Substitutions in a nanobody against a Stieleria DUF1580 protein

The target was a DUF1580 domain-containing protein from Stieleria, possibly just one domain of it: MSNTNLLRILSEDAIPLSDVPSMIPGRRPHVSTIWRWHRNGVRGVRLEAVRVGRSVITSKQAVTRFLIHLNPPSKEGGKR

The starting nanobody, numbered sequentially rather than by an antibody scheme: EVQLVESGGGLVQPGGSLRLSCAASGVTSSINIMGWFRQAPGKGREFVATHPAILGISRTNYADSVKGRFTISRDNAGNSVYLQMNSLRAEDTAVYYCLFRVFSRSNILRASDYWGQGTQVTVSS

Folding the sequences together gives this model.
């Protein structure tokens, strides 16, 4: 666990990892899915989070970075 | 169905200004990225600017070649994006395309890209 990662997360809009499902519009993923995003990642990208006491904390910004990095902008899908 | 309507292109002298607009309709997700890319004749499509709207976070990004001259913004509803282009140069001549990236409501890890038809910007010296 990096002290830099802790300071970054806590300086952002910090939220418990368990709260991430409630902020996602549409189909809400199960909290166990959020844990897998942190522990295992998806396609080589991991959700940043840190342990603070009994809680595991992430941030709105960390979730945002995760989603952006999973969908790099190289794809072209123009219509007409 | 997401539809994009671009406007605001035209012919302008060097040093002049233009404001591009792109309106998205059929949007069903508040998690999206809007932005602008451009393509000069014989060149590939080049990143210009993006304005994410993801989980209440909006951090604009710019290509180095346009920083300080171009400003991206959104309306209050977030369904329209604008590109204010100042101090235009001949090398800014291109077709400008609006990008709308929407994250799936059924699987937030999946995004779909929608592109406008393009609007021509010509900077004639």
């Amino acid at each position: 666990m990096s002290n830099t990662n802790l300071l970054r997360i806590l300086s952002e809009d910090a939220i418990p990892l368990s709260d991430v499902p409630s902020m996602i519009p549409g189909r809400r993923p199960h909290v166990s899915t959020i844990w897998r995003w942190h522990r295992n990642g998806v396609r080589g990208v991991r959700l940043e989070a840190v342990r603070v006491g009994r809680s595991v904390i992430t941030s709105k910004q960390a979730v945002t970075r995760f989603l952006i990095h999973l969908n790099p902008p190289s794809k072209e899908g123009g219509k007409r | 169905e997401v539809q994009l309507v671009e406007s605001g292109g035209g012919l302008v002298q060097p040093g002049g200004s233009l404001r591009l607009s792109c309106a998205a309709s059929g949007v069903t997700s508040s998690i999206n990225i809007m932005g602008w890319f451009r393509q000069a004749p014989g060149k590939g499509r080049e990143f210009v600017a993006t304005h994410p709207a993801i989980l209440g976070i909006s951090r604009t990004n710019y290509a180095d070649s346009v920083k300080g001259r171009f400003t991206i913004s959104r309306d209050n509803a977030g369904n329209s994006v604008y590109l204010q282009m100042n101090s235009l140069r001949a090398e800014d001549t291109a077709v400008y395309y609006c990008l709308f990236r929407v994250f799936s409501r059924s699987n937030i890890l999946r995004a779909s890209d929608y592109w406008g038809q393009g609007t021509q910007v010509t900077v004639s010296s």

Nothing was tested at the bench, so every structure and every effect on binding here is a model's prediction.

The mutant with tryptophan in place of the binder's Arg105 lost much of its predicted affinity. This CDR3 arginine had lain against the target's Gly26 and formed a backbone-to-backbone hydrogen bond with its Arg27. With tryptophan, no reliable pose emerged. A broad, rigid ring may have suited that loop poorly compared with a flexible chain.

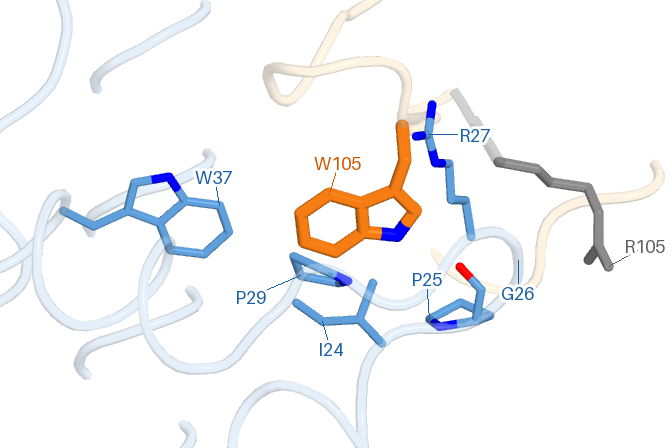
Tryptophan (orange) in place of Arg105 (gray), overlaid on the earlier pose, with target residues including Gly26 and Arg27 in blue. Throughout, dashed lines are the polar contacts of just the one model drawn; the description keeps to bonds found in a majority of the models.

As a result of valine in place of the binder's Phe103, computed affinity fell sharply. The CDR3 phenylalanine had rested on the target's helical Leu67, and the mutant could not be placed with confidence. Valine is also hydrophobic, but was probably too short to cover that surface.

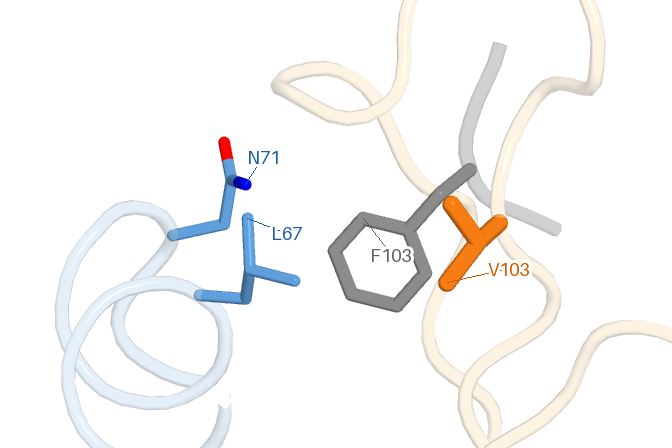
Valine in place of Phe103, with the target's Leu67 and Asn71.

As for leucine in place of Ile31 in CDR1, the binder ended up binding worse in the model. Both side chains touched the target's Pro25, but the pose shifted. Moving the branch point may have changed how the loop sat against the proline.

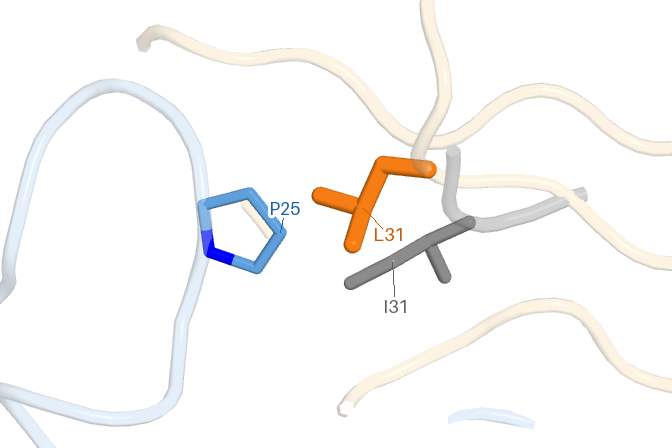
Leucine in place of Ile31, with the target's Pro25.

The mutant with isoleucine in place of the binder's Ala111 suffered a large predicted loss of affinity. This CDR3 alanine had nestled against the target's Asn71 and hydrogen-bonded to it through its own backbone. The mutant had no dependable pose, suggesting that so close an approach left little room for a branched side chain.

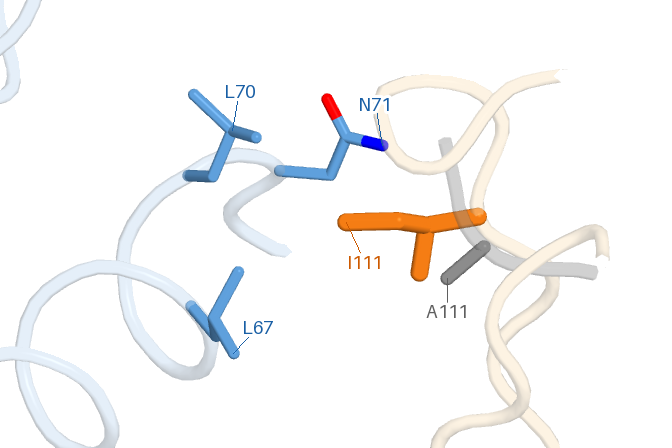
Isoleucine in place of Ala111, with the target's Leu67, Leu70 and Asn71.

With tyrosine in place of the binder's Arg110, predicted affinity was gained, and this mutant became the running best. The CDR3 arginine had only grazed the target's Asn71, whereas tyrosine lay against the target's Arg43 and hydrogen-bonded to it. An aromatic ring is a plausible partner for arginine, and the substitution also removed a positive charge near another one.

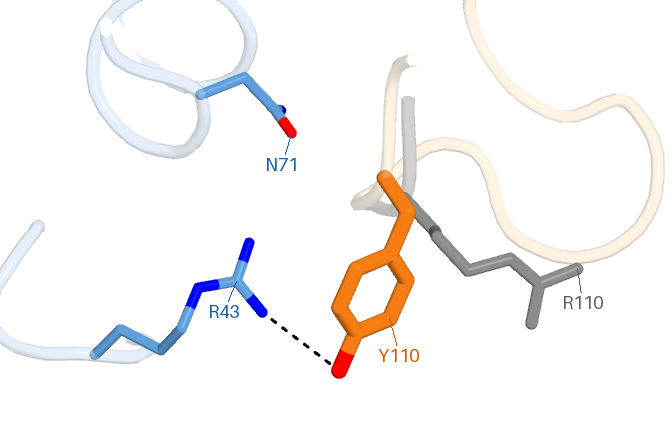
Tyrosine in place of Arg110, with the target's Arg43 and Asn71.

As for phenylalanine in place of Ile33 in CDR1, the binder was predicted to bind worse than the running best. Both residues contacted the target's Ile68. The binder's Arg59 gained a salt bridge to the target's Asp13, and its Arg101 traded a hydrogen bond to the target's Pro72 backbone for one to the Ile68 backbone. Meanwhile the binder's Ile57 left the target's Gln61. The larger ring seemed to disturb its surroundings more than the new bonds repaid.

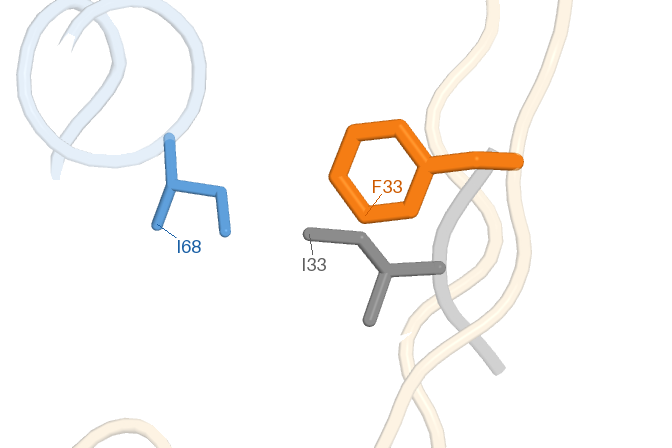
Phenylalanine in place of Ile33, with the target's Ile68.

The mutant with tryptophan in place of the binder's Phe103 gained computed affinity and became the running best, retaining Tyr110. Tryptophan kept the contact with the target's Leu67, extended it to Ile68 and hydrogen-bonded to the Leu67 backbone. Together with the valine result, this suggested that the helix rewarded a large hydrophobic face here.

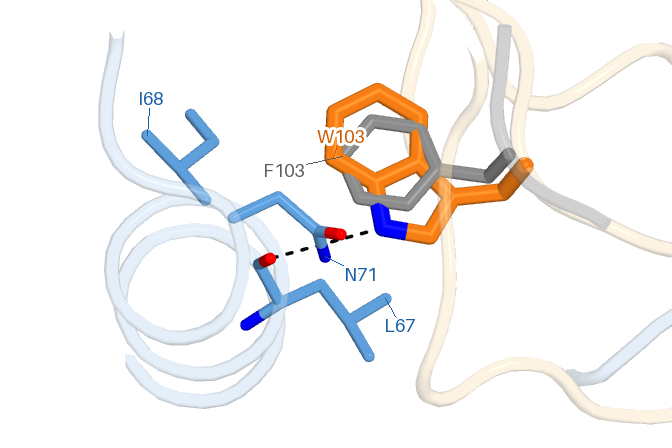
Tryptophan in place of Phe103, with the target's Leu67, Ile68 and Asn71.

With phenylalanine in place of the binder's Tyr110, predicted affinity was neither gained nor lost to speak of, and tyrosine stayed. Removing the hydroxyl removed the hydrogen bond to the target's Arg43, but the ring still leaned on that residue. The ring therefore appeared to matter more than the bond.

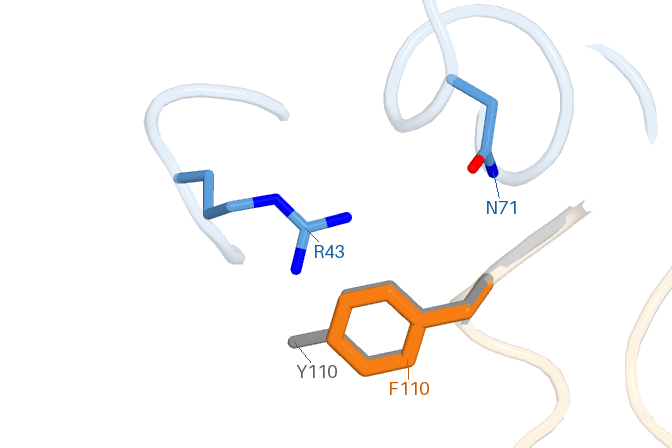
Phenylalanine in place of Tyr110, with the target's Arg43 and Asn71.

As for threonine in place of Asp113 in CDR3, the binder ended up binding far worse in the model. Aspartate had made no consistent contact with the target, and threonine merely brushed the target's Ser74, so the contacts did not explain the drop. The aspartate might have supported the shape of CDR3.

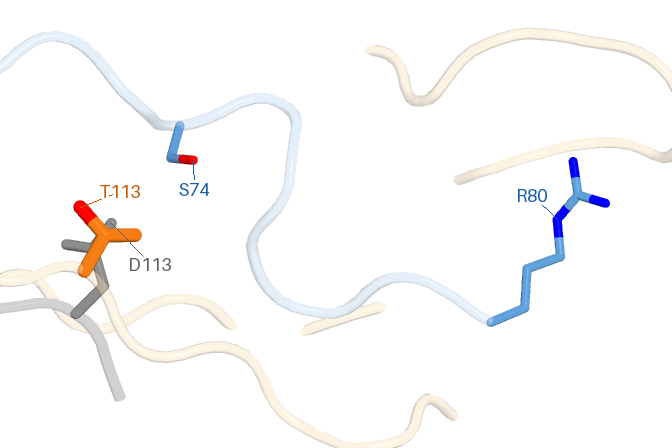
Threonine in place of Asp113, with the target's Ser74 and Arg80.

The mutant with serine in place of the binder's Arg101 lost a great deal of predicted affinity. This CDR3 arginine had lain along the target's Asn71 and hydrogen-bonded to its backbone. Serine was presumably too short to do either, and no trustworthy pose was found.

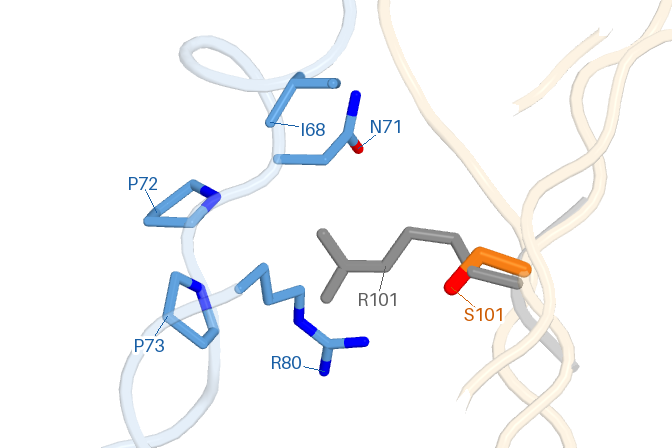
Serine in place of Arg101, overlaid on the earlier pose, with the target's Ile68, Asn71, Pro72 and Pro73.

As a result of tyrosine in place of the binder's Ser29, computed affinity rose. This mutant became the running best, carrying Trp103 and Tyr110 with it. The CDR1 serine had scarcely reached the target's Pro25, and tyrosine made no lasting target contact, leaving the gain unexplained by the contacts.

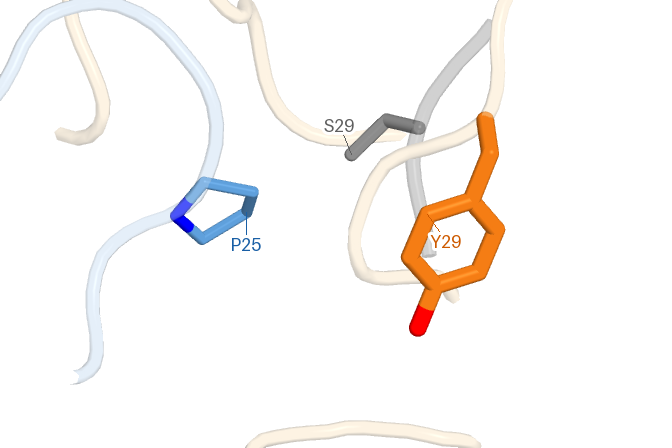
Tyrosine in place of Ser29, with the target's Pro25.

As for asparagine in place of Ser30 in CDR1, the binder was expected to bind worse. Asparagine settled against the target's Pro25, which serine had only skimmed, and the binder's Tyr29 gained packing and a hydrogen bond there too. However, the binder's Arg105 lost its hold on the target's Gly26 and Arg27. Closer CDR1 contact apparently did not compensate for that.

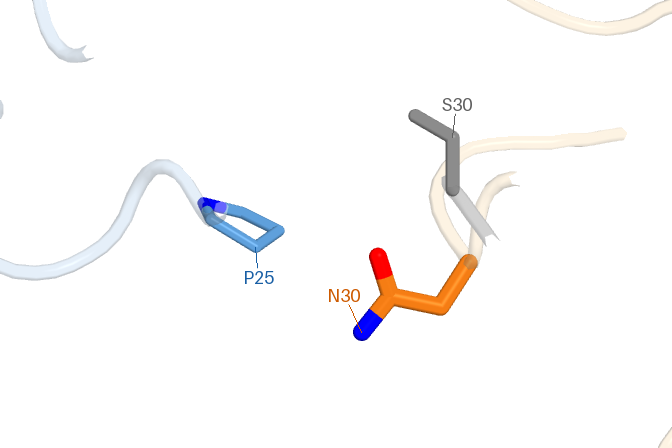
Asparagine in place of Ser30, with the target's Pro25.

The mutant with lysine in place of the binder's Arg101 lost predicted affinity, though less severely than with serine. Lysine preserved the charge and the hydrogen bond to the target's Asn71 backbone. The binder's Tyr29 engaged the target's Pro25, while its Arg105 came off the target's Gly26. Length and charge probably did part of the job, with arginine's flat guanidinium group fitting better.

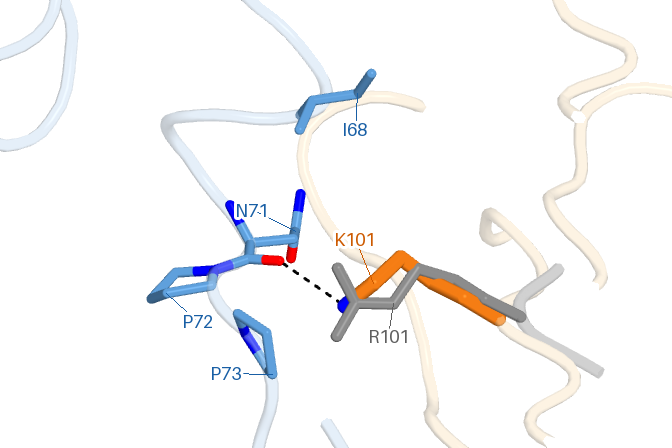
Lysine in place of Arg101, with the target's Ile68, Asn71, Pro72 and Pro73.

With arginine in place of the binder's Tyr110, restoring the starting residue, computed affinity was lost. The packing and hydrogen bond with the target's Arg43 gave way to a glancing touch on its Asn71. The binder's Leu109 also lost a backbone hydrogen bond to that Arg43, so the ring may have helped position its neighbor.

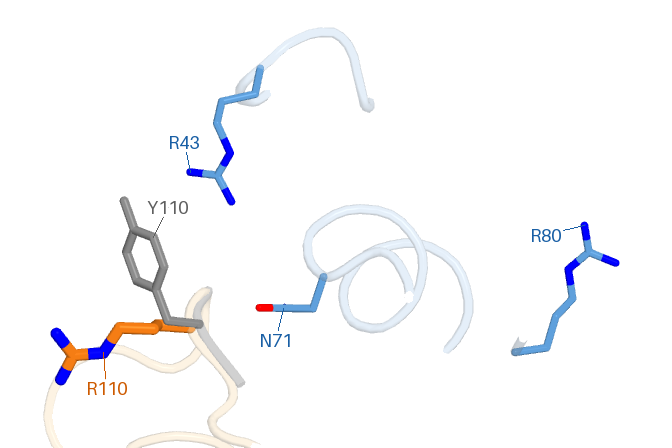
Arginine in place of Tyr110, with the target's Arg43 and Asn71.

As for tyrosine in place of Arg105, the binder ended up with far weaker predicted binding. Tyrosine touched the target's Ile24, Gly26 and Pro29, and the binder's Arg101 reached the target's Pro73. But the pose moved, and the backbone bond to the target's Arg27 disappeared. As with tryptophan, a ring seemed hard to accommodate in the original arrangement.

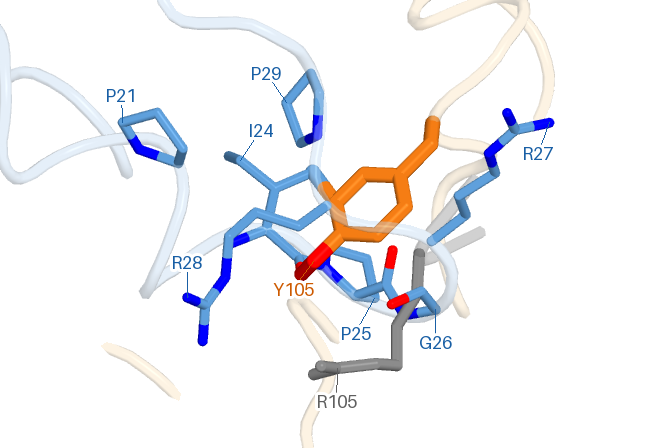
Tyrosine in place of Arg105, with the earlier binder overlaid on the new pose beside the target's Ile24, Gly26, Arg27 and Pro29.

The mutant with aspartate in place of the binder's Tyr110 lost modelled affinity, despite forming a salt bridge with the target's Arg43. The ring's packing was gone, and the binder's Arg105 let go of the target's Gly26 and Arg27 while its Tyr29 engaged the target's Pro25. Opposite charge was apparently no replacement for an aromatic surface.

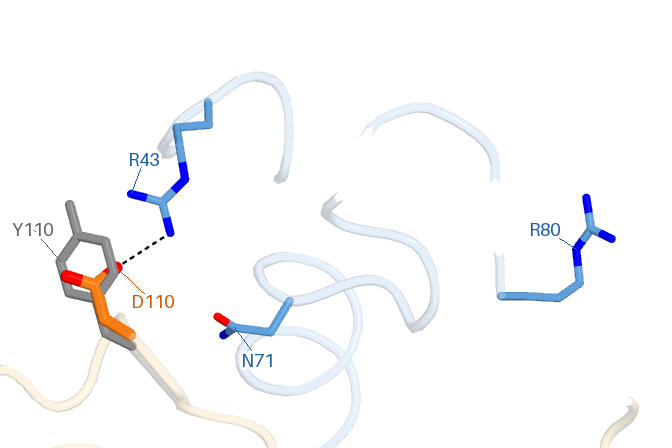
Aspartate in place of Tyr110, with the target's Arg43 and Asn71.

As a result of histidine in place of the binder's Ile57, predicted affinity dropped. The CDR2 isoleucine had spanned the target's helical Lys60 and Gln61, while histidine kept only Lys60. Contact between the binder's Tyr29 and the target's Pro25 appeared again. A polar ring likely fitted the aliphatic stretches of those helix side chains less well.

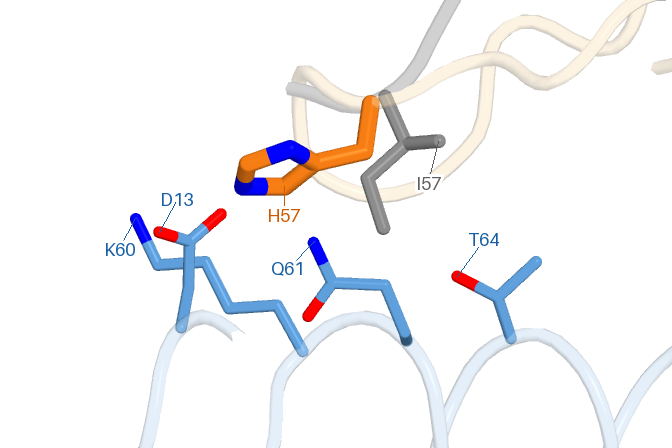
Histidine in place of Ile57, with the target's Lys60 and Gln61.

As for threonine in place of Arg105, the binder bound worse in the model, though not as poorly as with either ring. Threonine kept the backbone bond to the target's Arg27 but lost the contact with Gly26. The binder's Arg101 regained a hydrogen bond to the target's Pro72 backbone. A small residue seemed to preserve the backbone pairing while lacking arginine's reach.

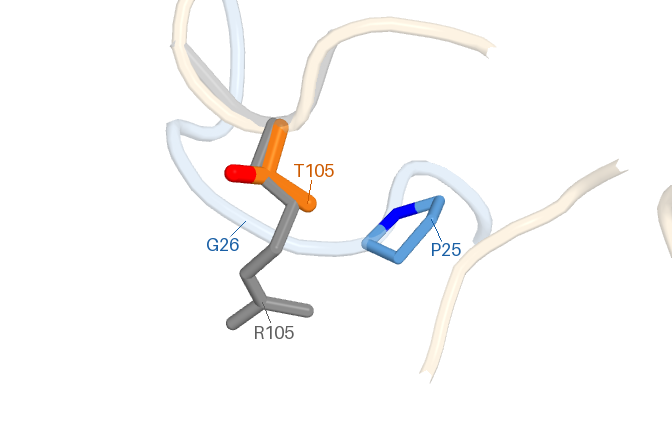
Threonine in place of Arg105, with the target's Pro25 and Gly26.

The mutant with tryptophan in place of the binder's Ser106 lost predicted affinity. Both residues made only marginal contact with the target's Arg27, and the binder's Arg105 slipped off the target's Gly26. The added bulk may have unsettled this part of CDR3 without finding a surface to cover.

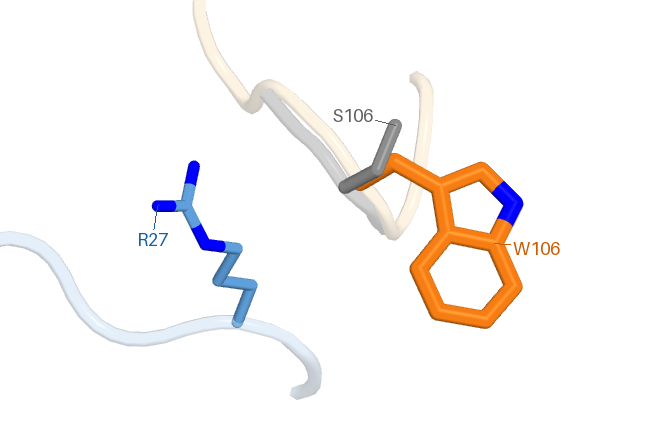
Tryptophan in place of Ser106, with the target's Arg27.

The best design overall combined Tyr29, Trp103 and Tyr110. It was predicted to bind far better than the starting nanobody, with a confidently modelled interface, although the hydrogen bond from Trp103 was not seen in this final model.

Its sequence was: EVQLVESGGGLVQPGGSLRLSCAASGVTYSINIMGWFRQAPGKGREFVATHPAILGISRTNYADSVKGRFTISRDNAGNSVYLQMNSLRAEDTAVYYCLFRVWSRSNILYASDYWGQGTQVTVSS

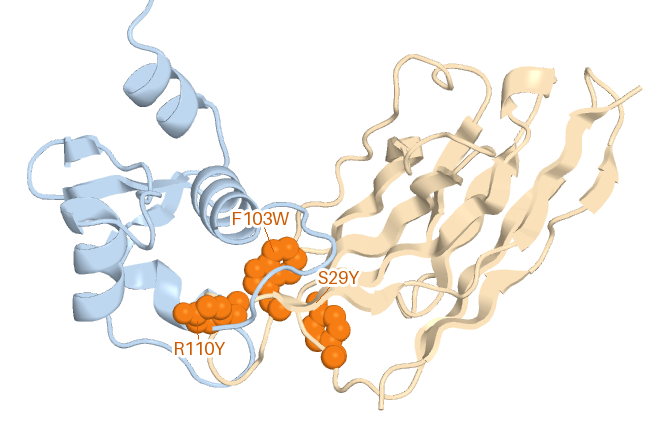
The whole final complex, with the target in pale blue, the binder in pale orange and the side chains that differ from the start as orange spheres.

For this target, the predictions favored a hydrophobic interface edged with backbone hydrogen bonds. The binder's Ile108 and Leu109 together covered the target's Ile24, Trp37, Val42, Phe66, Leu67 and Leu70, while its Ile54 and Leu55 covered the target's Met23, Val63, Thr64 and Ile68. Those four binder positions were never varied, so their importance was inferred from contacts alone.

Elsewhere in the binder, the predictions favored a large aromatic at 103 over the target's Leu67 and Ile68, and tyrosine or phenylalanine at 110 against its Arg43. They favored arginine at 101 and a small alanine at 111 beside the target's Asn71, and arginine at 105 along its Gly26 and Arg27. Isoleucine was preferred at binder positions 31, 33 and 57, as were Tyr29 and Asp113 for reasons the contacts did not reveal.

The predictions argued against rings at binder position 105, short side chains at 101 or 103, extra bulk at 30, 106 or 111, and either charge at 110. New contacts were a poor guide when existing ones were sacrificed: every mutant that pulled the binder's Arg105 off the target's Gly26 was predicted to bind worse.